# Designing a nanobody against a TFIIB-type domain-containing protein

Our target is a TFIIB-type domain-containing protein from a Verrucomicrobiota bacterium.

Target sequence: MTQIPILTKWKFVVEFEDDETKEVSGTIGQADTLEQCDGLIEYDTQFHSSHGRTVVNAEAAEICGNCDGAGMVSTVNDGRVICEACSGHLGPISTLRFAR

Starting nanobody: QVQLVESGGGSVQAGGSLRLSCAASGSISSNYILGWFRQAPGKEREGVAALFRAFDRSYYANSVKGRFTVSLDNAKNTVYLQMNSLKPEDTALYYCAAAEVTDFSPFSPSSYDYWGQGTQVTVSA

The predicted pose of the binder on its target:
């Protein structure tokens, strides 16, 4: 019996550039809902903007909770099998980019 | 836990192309950043390109933008560096690196926990 992958996670990334050095860095977060991701992204954006950094990208992605976006899972015998929860879906199930 | 093995290095004339591969063993979660670094004799190791798995986000040093492309084959657990329009200045030992991160600087070696042994790239004038 195939189950729908109802167990997903929302991950987000905020990428920012240091105003002086121009070096790019980022942070990753996780939340249960897209709305929570949106709030966390907004908070991080305000935090970095007040600390000499410019946010240059923010995204949220819904990721399969069983394979973590790999499309395959490891077995106890060091093998790999197709993730049945998402039927081998590689990468994010859905994504949302936020205006910078 | 994670082992990285580079291949694909070699010698090429300026203007040529090479494709480096980095095979990863072990489990790579979506929070991993995967990077390519290089080190020429007498110089510090420098970041070249990086890819953040969860979002398929790529980062490039200014010296290689437009010439190098990093990519990932999730099924093979392998990261590639396609190097085009090679210059003598690209001559170096190239390393693959990886880490599971929550905060990251793509071109900082200290952001990475796992390293390969390196593969030599030599570009003749």
């Amino acid at each position: 019996m195939t189950q729908i992958p109802i167990l997903t996670k929302w991950k987000f990334v905020v990428e920012f550039e240091d105003d002086e050095t121009k070096e790019v860095s980022g942070t990753i977060g996780q939340a249960d809902t897209l709305e929570q991701c949106d709030g966390l992204i907004e908070y991080d954006t305000q935090f970095h903007s007040s600390h000499g950094r410019t946010v240059v990208n923010a995204e949220a992605a819904e990721i399969c909770g069983n394979c973590d976006g790999a499309g395959m899972v490891s077995t106890v015998n060091d093998g790999r099998v197709i993730c049945e929860a998402c039927s081998g879906h590689l990468g994010p199930i859905s994504t949302l980019r936020f205006a910078r | 836990q994670v082992q990285l093995v580079e291949s694909g290095g070699g010698s090429v004339q300026a203007g040529g192309s090479l494709r480096l591969s980095c095979a990863a063993s072990g489990s790579i979660s979506s929070n991993y950043i995967l990077g390519w670094f290089r080190q020429a004799p007498g110089k510090e190791r420098e970041g070249v390109a990086a890819l953040f798995r969860a979002f398929d986000r790529s980062y490039y040093a200014n010296s290689v933008k437009g010439r190098f492309t990093v990519s990932l084959d999730n099924a093979k657990n392998t990261v590639y560096l396609q190097m085009n329009s090679l210059k003598p200045e690209d001559t170096a030992l190239y390393y693959c690196a990886a880490a599971e991160v929550t905060d990251f600087s793509p071109f900082s070696p200290s952001s990475y926990d796992y390293w390969g042994q390196g593969t030599q790239v030599t570009v003749s004038a």

Every structure and binding outcome here is a computer prediction, not a measurement.

## 1. F55I and S105T

Each candidate modifies the template, our best design so far, initially the starting nanobody. We begin with F55I and S105T. In CDR2, F55 covers target K11 to V13 and E59 to A61; in CDR3, S105 grazes target V24 and S25.

Engagement with the target is predicted to intensify, so this becomes the template. I55 gives up target K11 and F12, while T105 meets target E23 and hydrogen-bonds to S25. A more compact hydrophobe may suit these strands, or threonine's methyl may steady its hydroxyl; we can't separate the two.

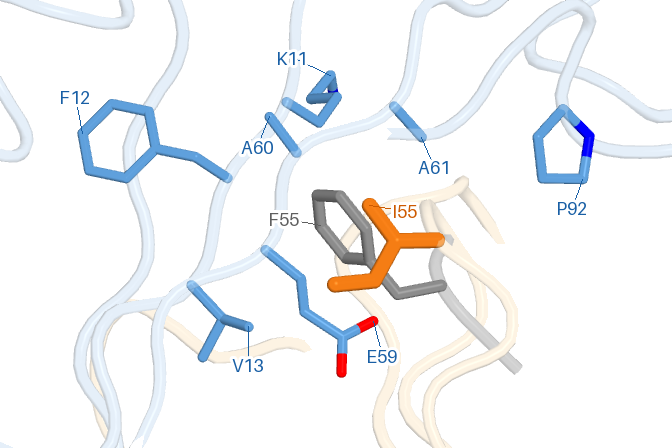
F55I, old side chain gray and new orange, with target residues including V13, E59 and A61 in blue. Here and below, any dashes link polar atoms that lie close in one sampled model; the text goes by what most predictions agree on, which may be fewer bonds.

## 2. R57V, D103G, F104Y and T105I

R57 forms salt bridges with target E15 and E59, and D103 touches target T27. F104 lies against target V13, G26 and I28, pairing backbones with G26, and T105 bonds to target S25.

Under these changes, predicted binding is far worse, and the template stays. No reliable pose emerges, so we can only suspect that removing the arginine's charge and the threonine's hydroxyl contributes.

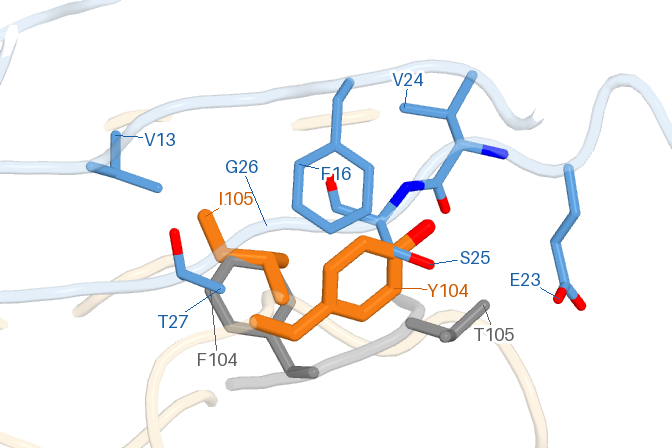
F104Y and T105I, laid onto the earlier design's pose, near target V13 and E23 to T27.

## 3. I55Q and P106L

I55 sits against target V13 and E59 to A61, while P106 only brushes target V24 and S25.

This candidate's modelled grip is far looser than before, so we drop it. Q55 does bond to the backbone of target K11, and L106 pairs backbones with target V24, but T105 loses its bond to target S25. Perhaps burying a polar amide beside valine and alanine costs more than the new bonds repay.

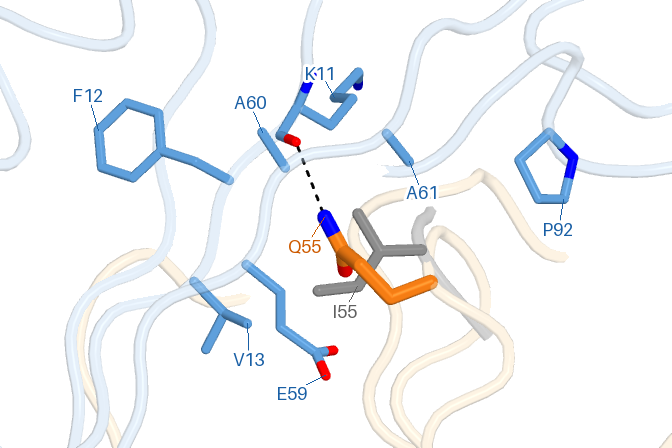
I55Q beside target K11, V13, E59 and A61.

## 4. N31D, T102P and F104Y

N31, in CDR1, hydrogen-bonds to target K11 and touches I28. T102 pairs backbones with that same I28, and F104 rests on target V13, G26 and I28.

So here's the deal with this candidate: it is predicted to bind far worse, and we leave it. D31 gains a salt bridge to target K11 but leaves I28, and D103 leaves target T27. P102 and Y104 keep their predecessors' contacts, so the contacts hardly explain so large a drop.

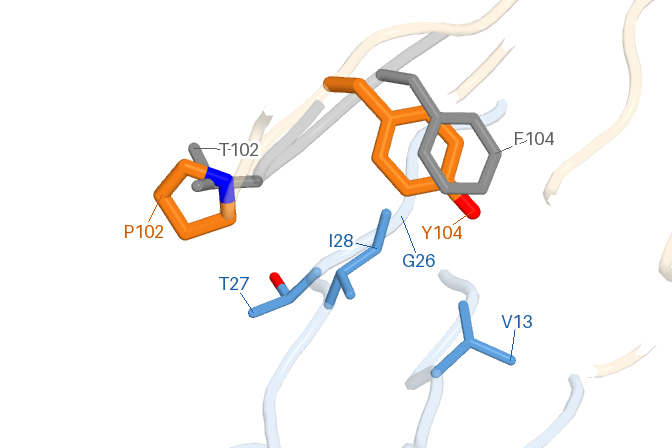
F104Y and T102P against target V13, G26, T27 and I28.

## 5. F52L and R57K

Back in CDR2, F52 leans on target V13 and I28, and R57 pairs with target E15 and E59.

Predicted engagement remains about steady, and the template stands. L52 reaches the same hydrophobic residues and K57 keeps the salt bridges, which suggests that either position accepts a chemically similar substitute.

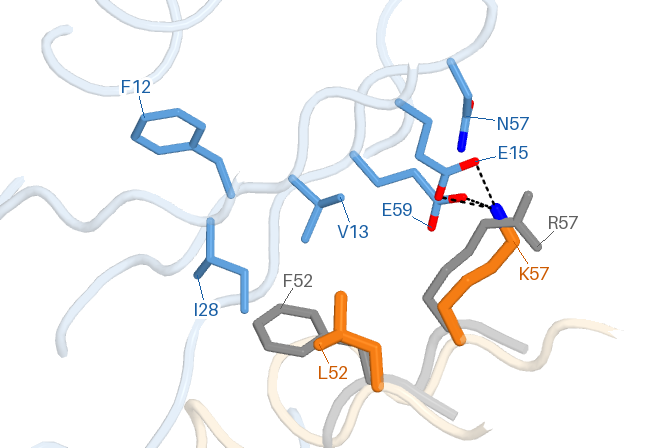
R57K and F52L with target V13, E15, I28 and E59.

## 6. F52L, A54L and R57K

Now the same pair comes with A54L. The small A54 touches only target K11.

Under this trio, computed binding is better, and all three enter the template. L54 reaches target K11, I28, A61 and I63, while L52 keeps only target V13 and K57 only target E15. Since the pair alone is neutral, we can credit A54L in this background. Leucine probably fills a hydrophobic space that alanine leaves open.

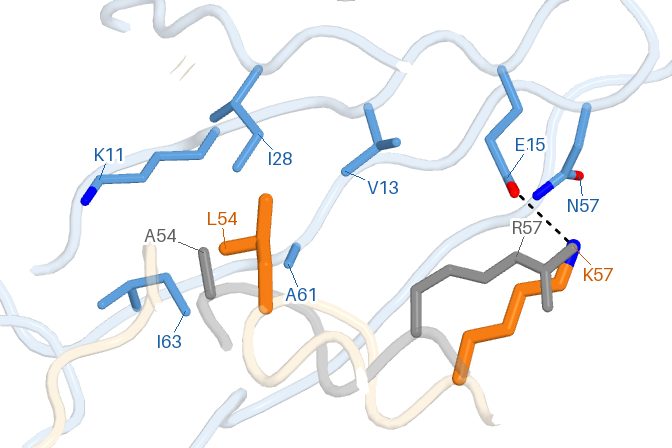
A54L and R57K among target K11, E15, I28, A61 and I63.

## 7. L52F, D103G and F104L

L52 touches target V13, D103 skims target G26 and T27, and F104 sits on target V13 and G26, pairing backbones with the latter.

The predicted grip is far looser, so we keep the template. The pose shifts: G103 and L104 both bond to the backbone of target I28, and binder S30 loses its hydrogen bonds to target K11 and D68. Removing the ring at 104 beside a flexible glycine may let CDR3 slide along the strand.

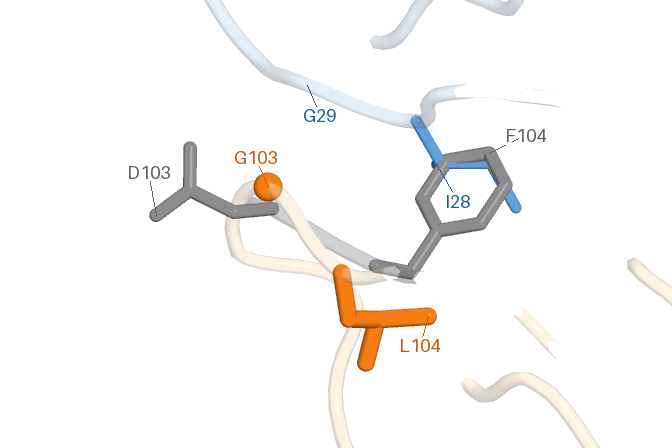
F104L and D103G near target I28 and G29, with the old binder laid onto the new pose.

## 8. L34F, D56N, D103E and S111T

L34 and S111 make no lasting target contact. D56 touches target P92, and D103 grazes target G26 and T27.

Here's the deal with these four: the candidate is expected to bind better, and it becomes the template. None of the new residues does more than brush the target. Elsewhere, small contacts come and go, with F104 reaching target T27. The contacts don't explain the gain, which may be indirect.

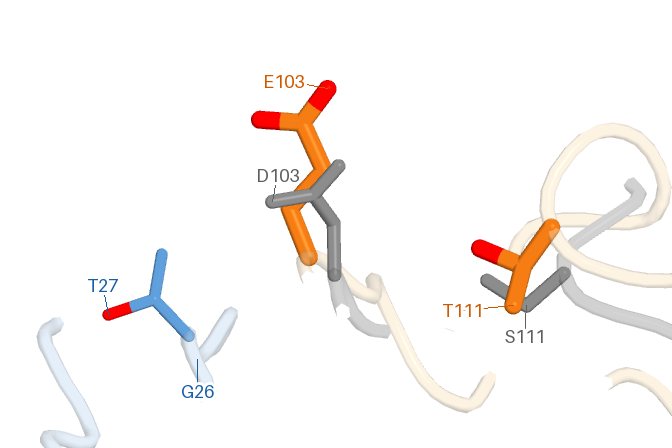
D103E and S111T with target G26 and T27.

## 9. Y32F and S58P

Neither Y32 in CDR1 nor S58 in CDR2 touches the target consistently.

Modelled engagement stays about level, and we adopt neither change. F32 and P58 also stay off the interface, which probably explains their small effect.

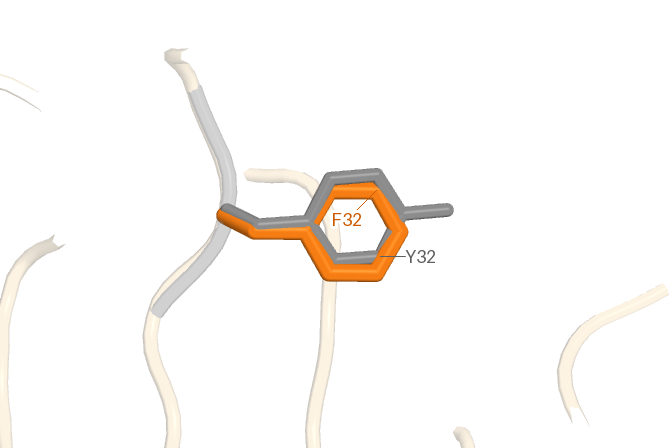
Y32F, with no target residue near enough to draw.

## 10. N31D, R53E, I55F and T111S

N31 bonds to target K11, R53 bonds to the backbone of target G69, and I55 touches target V13 and E59. T111 has no regular partner.

Under these changes, binding is predicted to be worse, so the template holds. D31 forms a salt bridge with target K11 and F55 spreads more widely, but E53 loses contact and S30 loses its side-chain bonds to target K11 and D68. Added negative charge near that acidic D68 may be unwelcome.

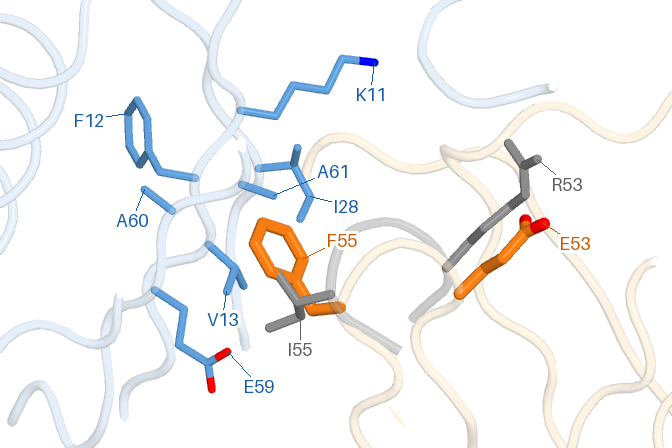
I55F and R53E with target residues including F12, V13, I28 and E59.

## 11. Y32F and F107G

Y32F returns, now with F107G in CDR3. Neither old residue has a stable target contact.

The computed grip is hardly tighter or looser than before, and the template is unchanged. Neither replacement engages the target, so even the large ring at 107 seems dispensable at this interface.

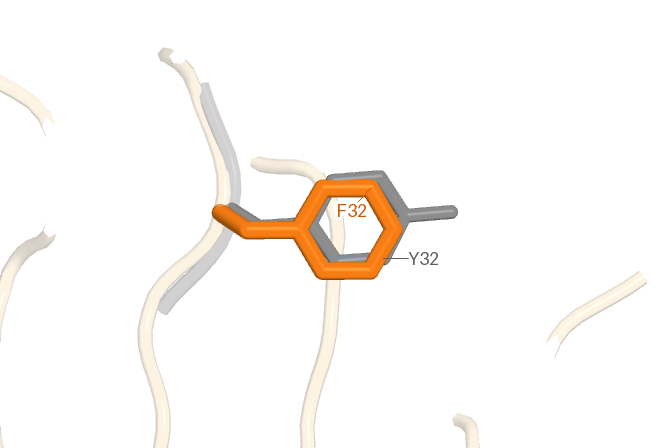
Y32F, with no target residue within drawing distance.

## 12. L54A, E103D and T105S

These changes restore starting residues. L54 contacts target K11, I28 and A61, E103 skims target G26 and T27, and T105 meets target E23 and bonds to S25.

So here's the deal with going back: predicted binding is worse, and we keep the template. A54 reaches only target K11, D103 touches target T27, and S105 loses the hydrogen bond. That fits leucine's earlier benefit, though the other changes may share the cost.

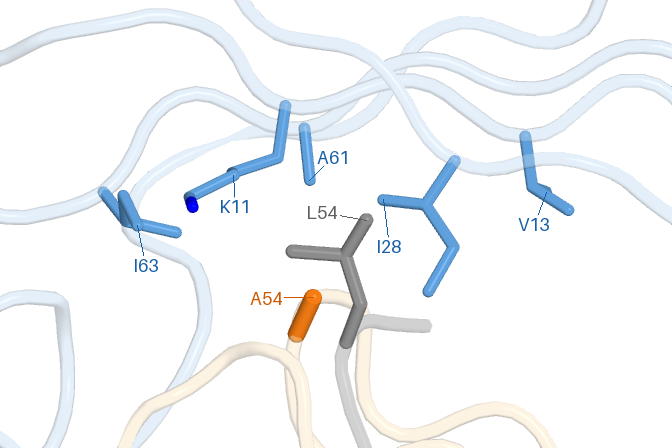
L54A facing target K11, I28, A61 and I63.

## 13. I55T, T102I and P106D

I55 rests on target V13 and E59, T102 pairs backbones with target I28, and P106 brushes target V24 and S25.

Engagement is predicted to fade, so none carries forward. T55 loses target V13, I102 keeps the backbone bond, and D106 remains peripheral. As with glutamine, a polar residue at 55 may be a poor match, although it isn't tested alone.

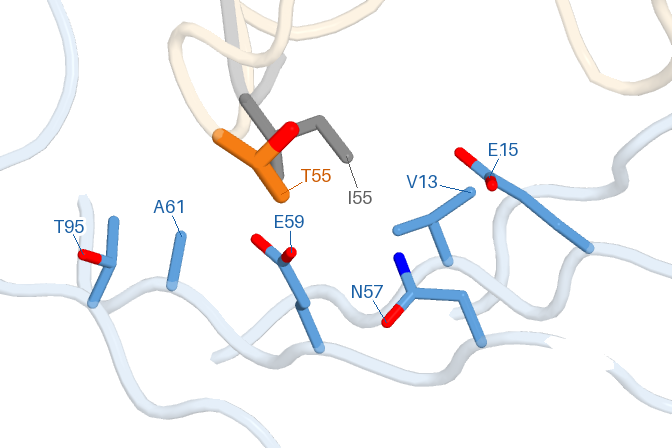
I55T near target V13, E59 and A61.

## 14. L54W and F104L

L54 nestles against target K11, I28 and A61, while F104 covers target V13, G26 and T27.

Under this pair, modelled binding is far worse, and the template stays. W54 trades target I28 for F12 and V13. L104 keeps the backbone bond to target G26, but both it and I55 lose target V13. Tryptophan may crowd its neighbors, or leucine may be too short to replace the ring.

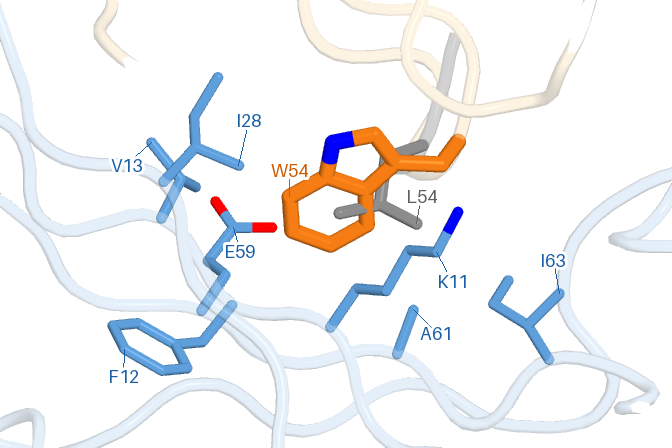
L54W among target K11, F12, V13, I28 and A61.

## 15. G26P, Y59W, V101I and P106L

The binder's own G26 grazes target R80, and Y59 hydrogen-bonds to target E15. V101 lightly touches target I28, as P106 does target V24 and S25.

The expected grip is looser than before, so we pass. W59 keeps the bond, I101 settles on target I28, and L106 pairs backbones with target V24, while P26 makes no lasting contact. Those contacts don't explain the loss; adding one proline and removing another may disturb the loops.

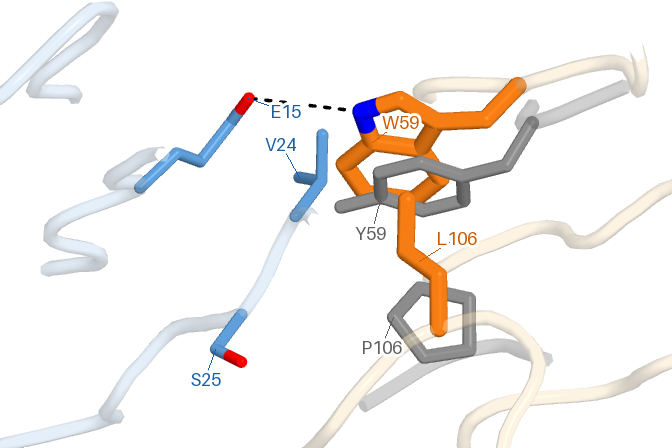
Y59W and P106L beside target E15, V24 and S25.

## 16. S30F and V101A

S30 hydrogen-bonds to target K11 and D68, and V101 just reaches target I28.

Here's the deal with this pair: predicted binding is about the same, and the template stays. F30 lies against target loop residues G69, L90, G91 and P92, while A101 remains marginal. The new packing may offset the lost hydrogen bonds.

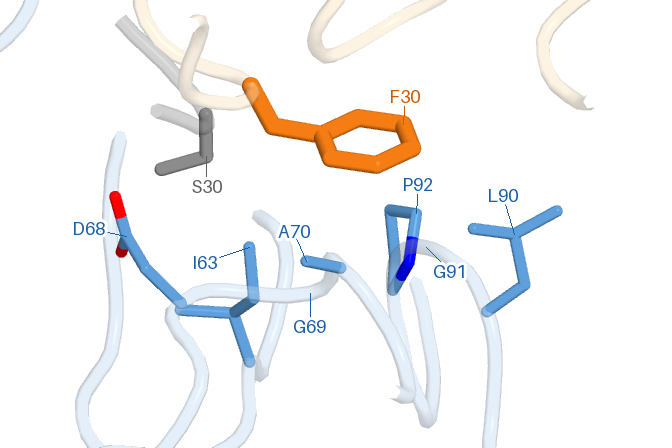
S30F near target D68, G69 and L90 to P92.

## What this target wants

Our best design is candidate 8, predicted to bind far better than the start. It carries L34F, F52L, A54L, F55I, D56N, R57K, D103E, S105T and S111T.

Final nanobody: QVQLVESGGGSVQAGGSLRLSCAASGSISSNYIFGWFRQAPGKEREGVAALLRLINKSYYANSVKGRFTVSLDNAKNTVYLQMNSLKPEDTALYYCAAAEVTEFTPFSPSTYDYWGQGTQVTVSA

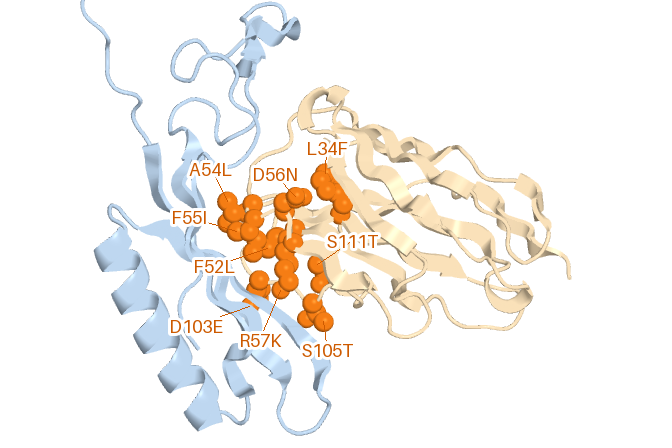
The final complex, target pale blue and binder pale orange, with side chains that differ from the start as orange spheres.

The predictions favor a hydrophobic CDR2 over target V13, I28 and A61: leucine at binder 54, our best-supported change, isoleucine at 55, and leucine or phenylalanine at 52. In CDR3, they favor backbone pairing from T102 and F104 to target I28 and G26, with T105 bonding to target S25. Every candidate that replaces F104 fares far worse, though always with other changes aboard.

Around that core, they favor a positive residue at binder 57 and a hydrogen-bonding tyrosine at 59, both facing target E15. Binder S30, N31 and R53 supply hydrogen bonds to target K11, D68 and G69, although phenylalanine seems tolerated at 30.

What should we avoid? Judging from combined changes, the predictions disfavor polar residues at binder 55, alanine or tryptophan at 54, acids at 31 and 53, and replacing P106. And extra contacts alone don't promise stronger predicted binding.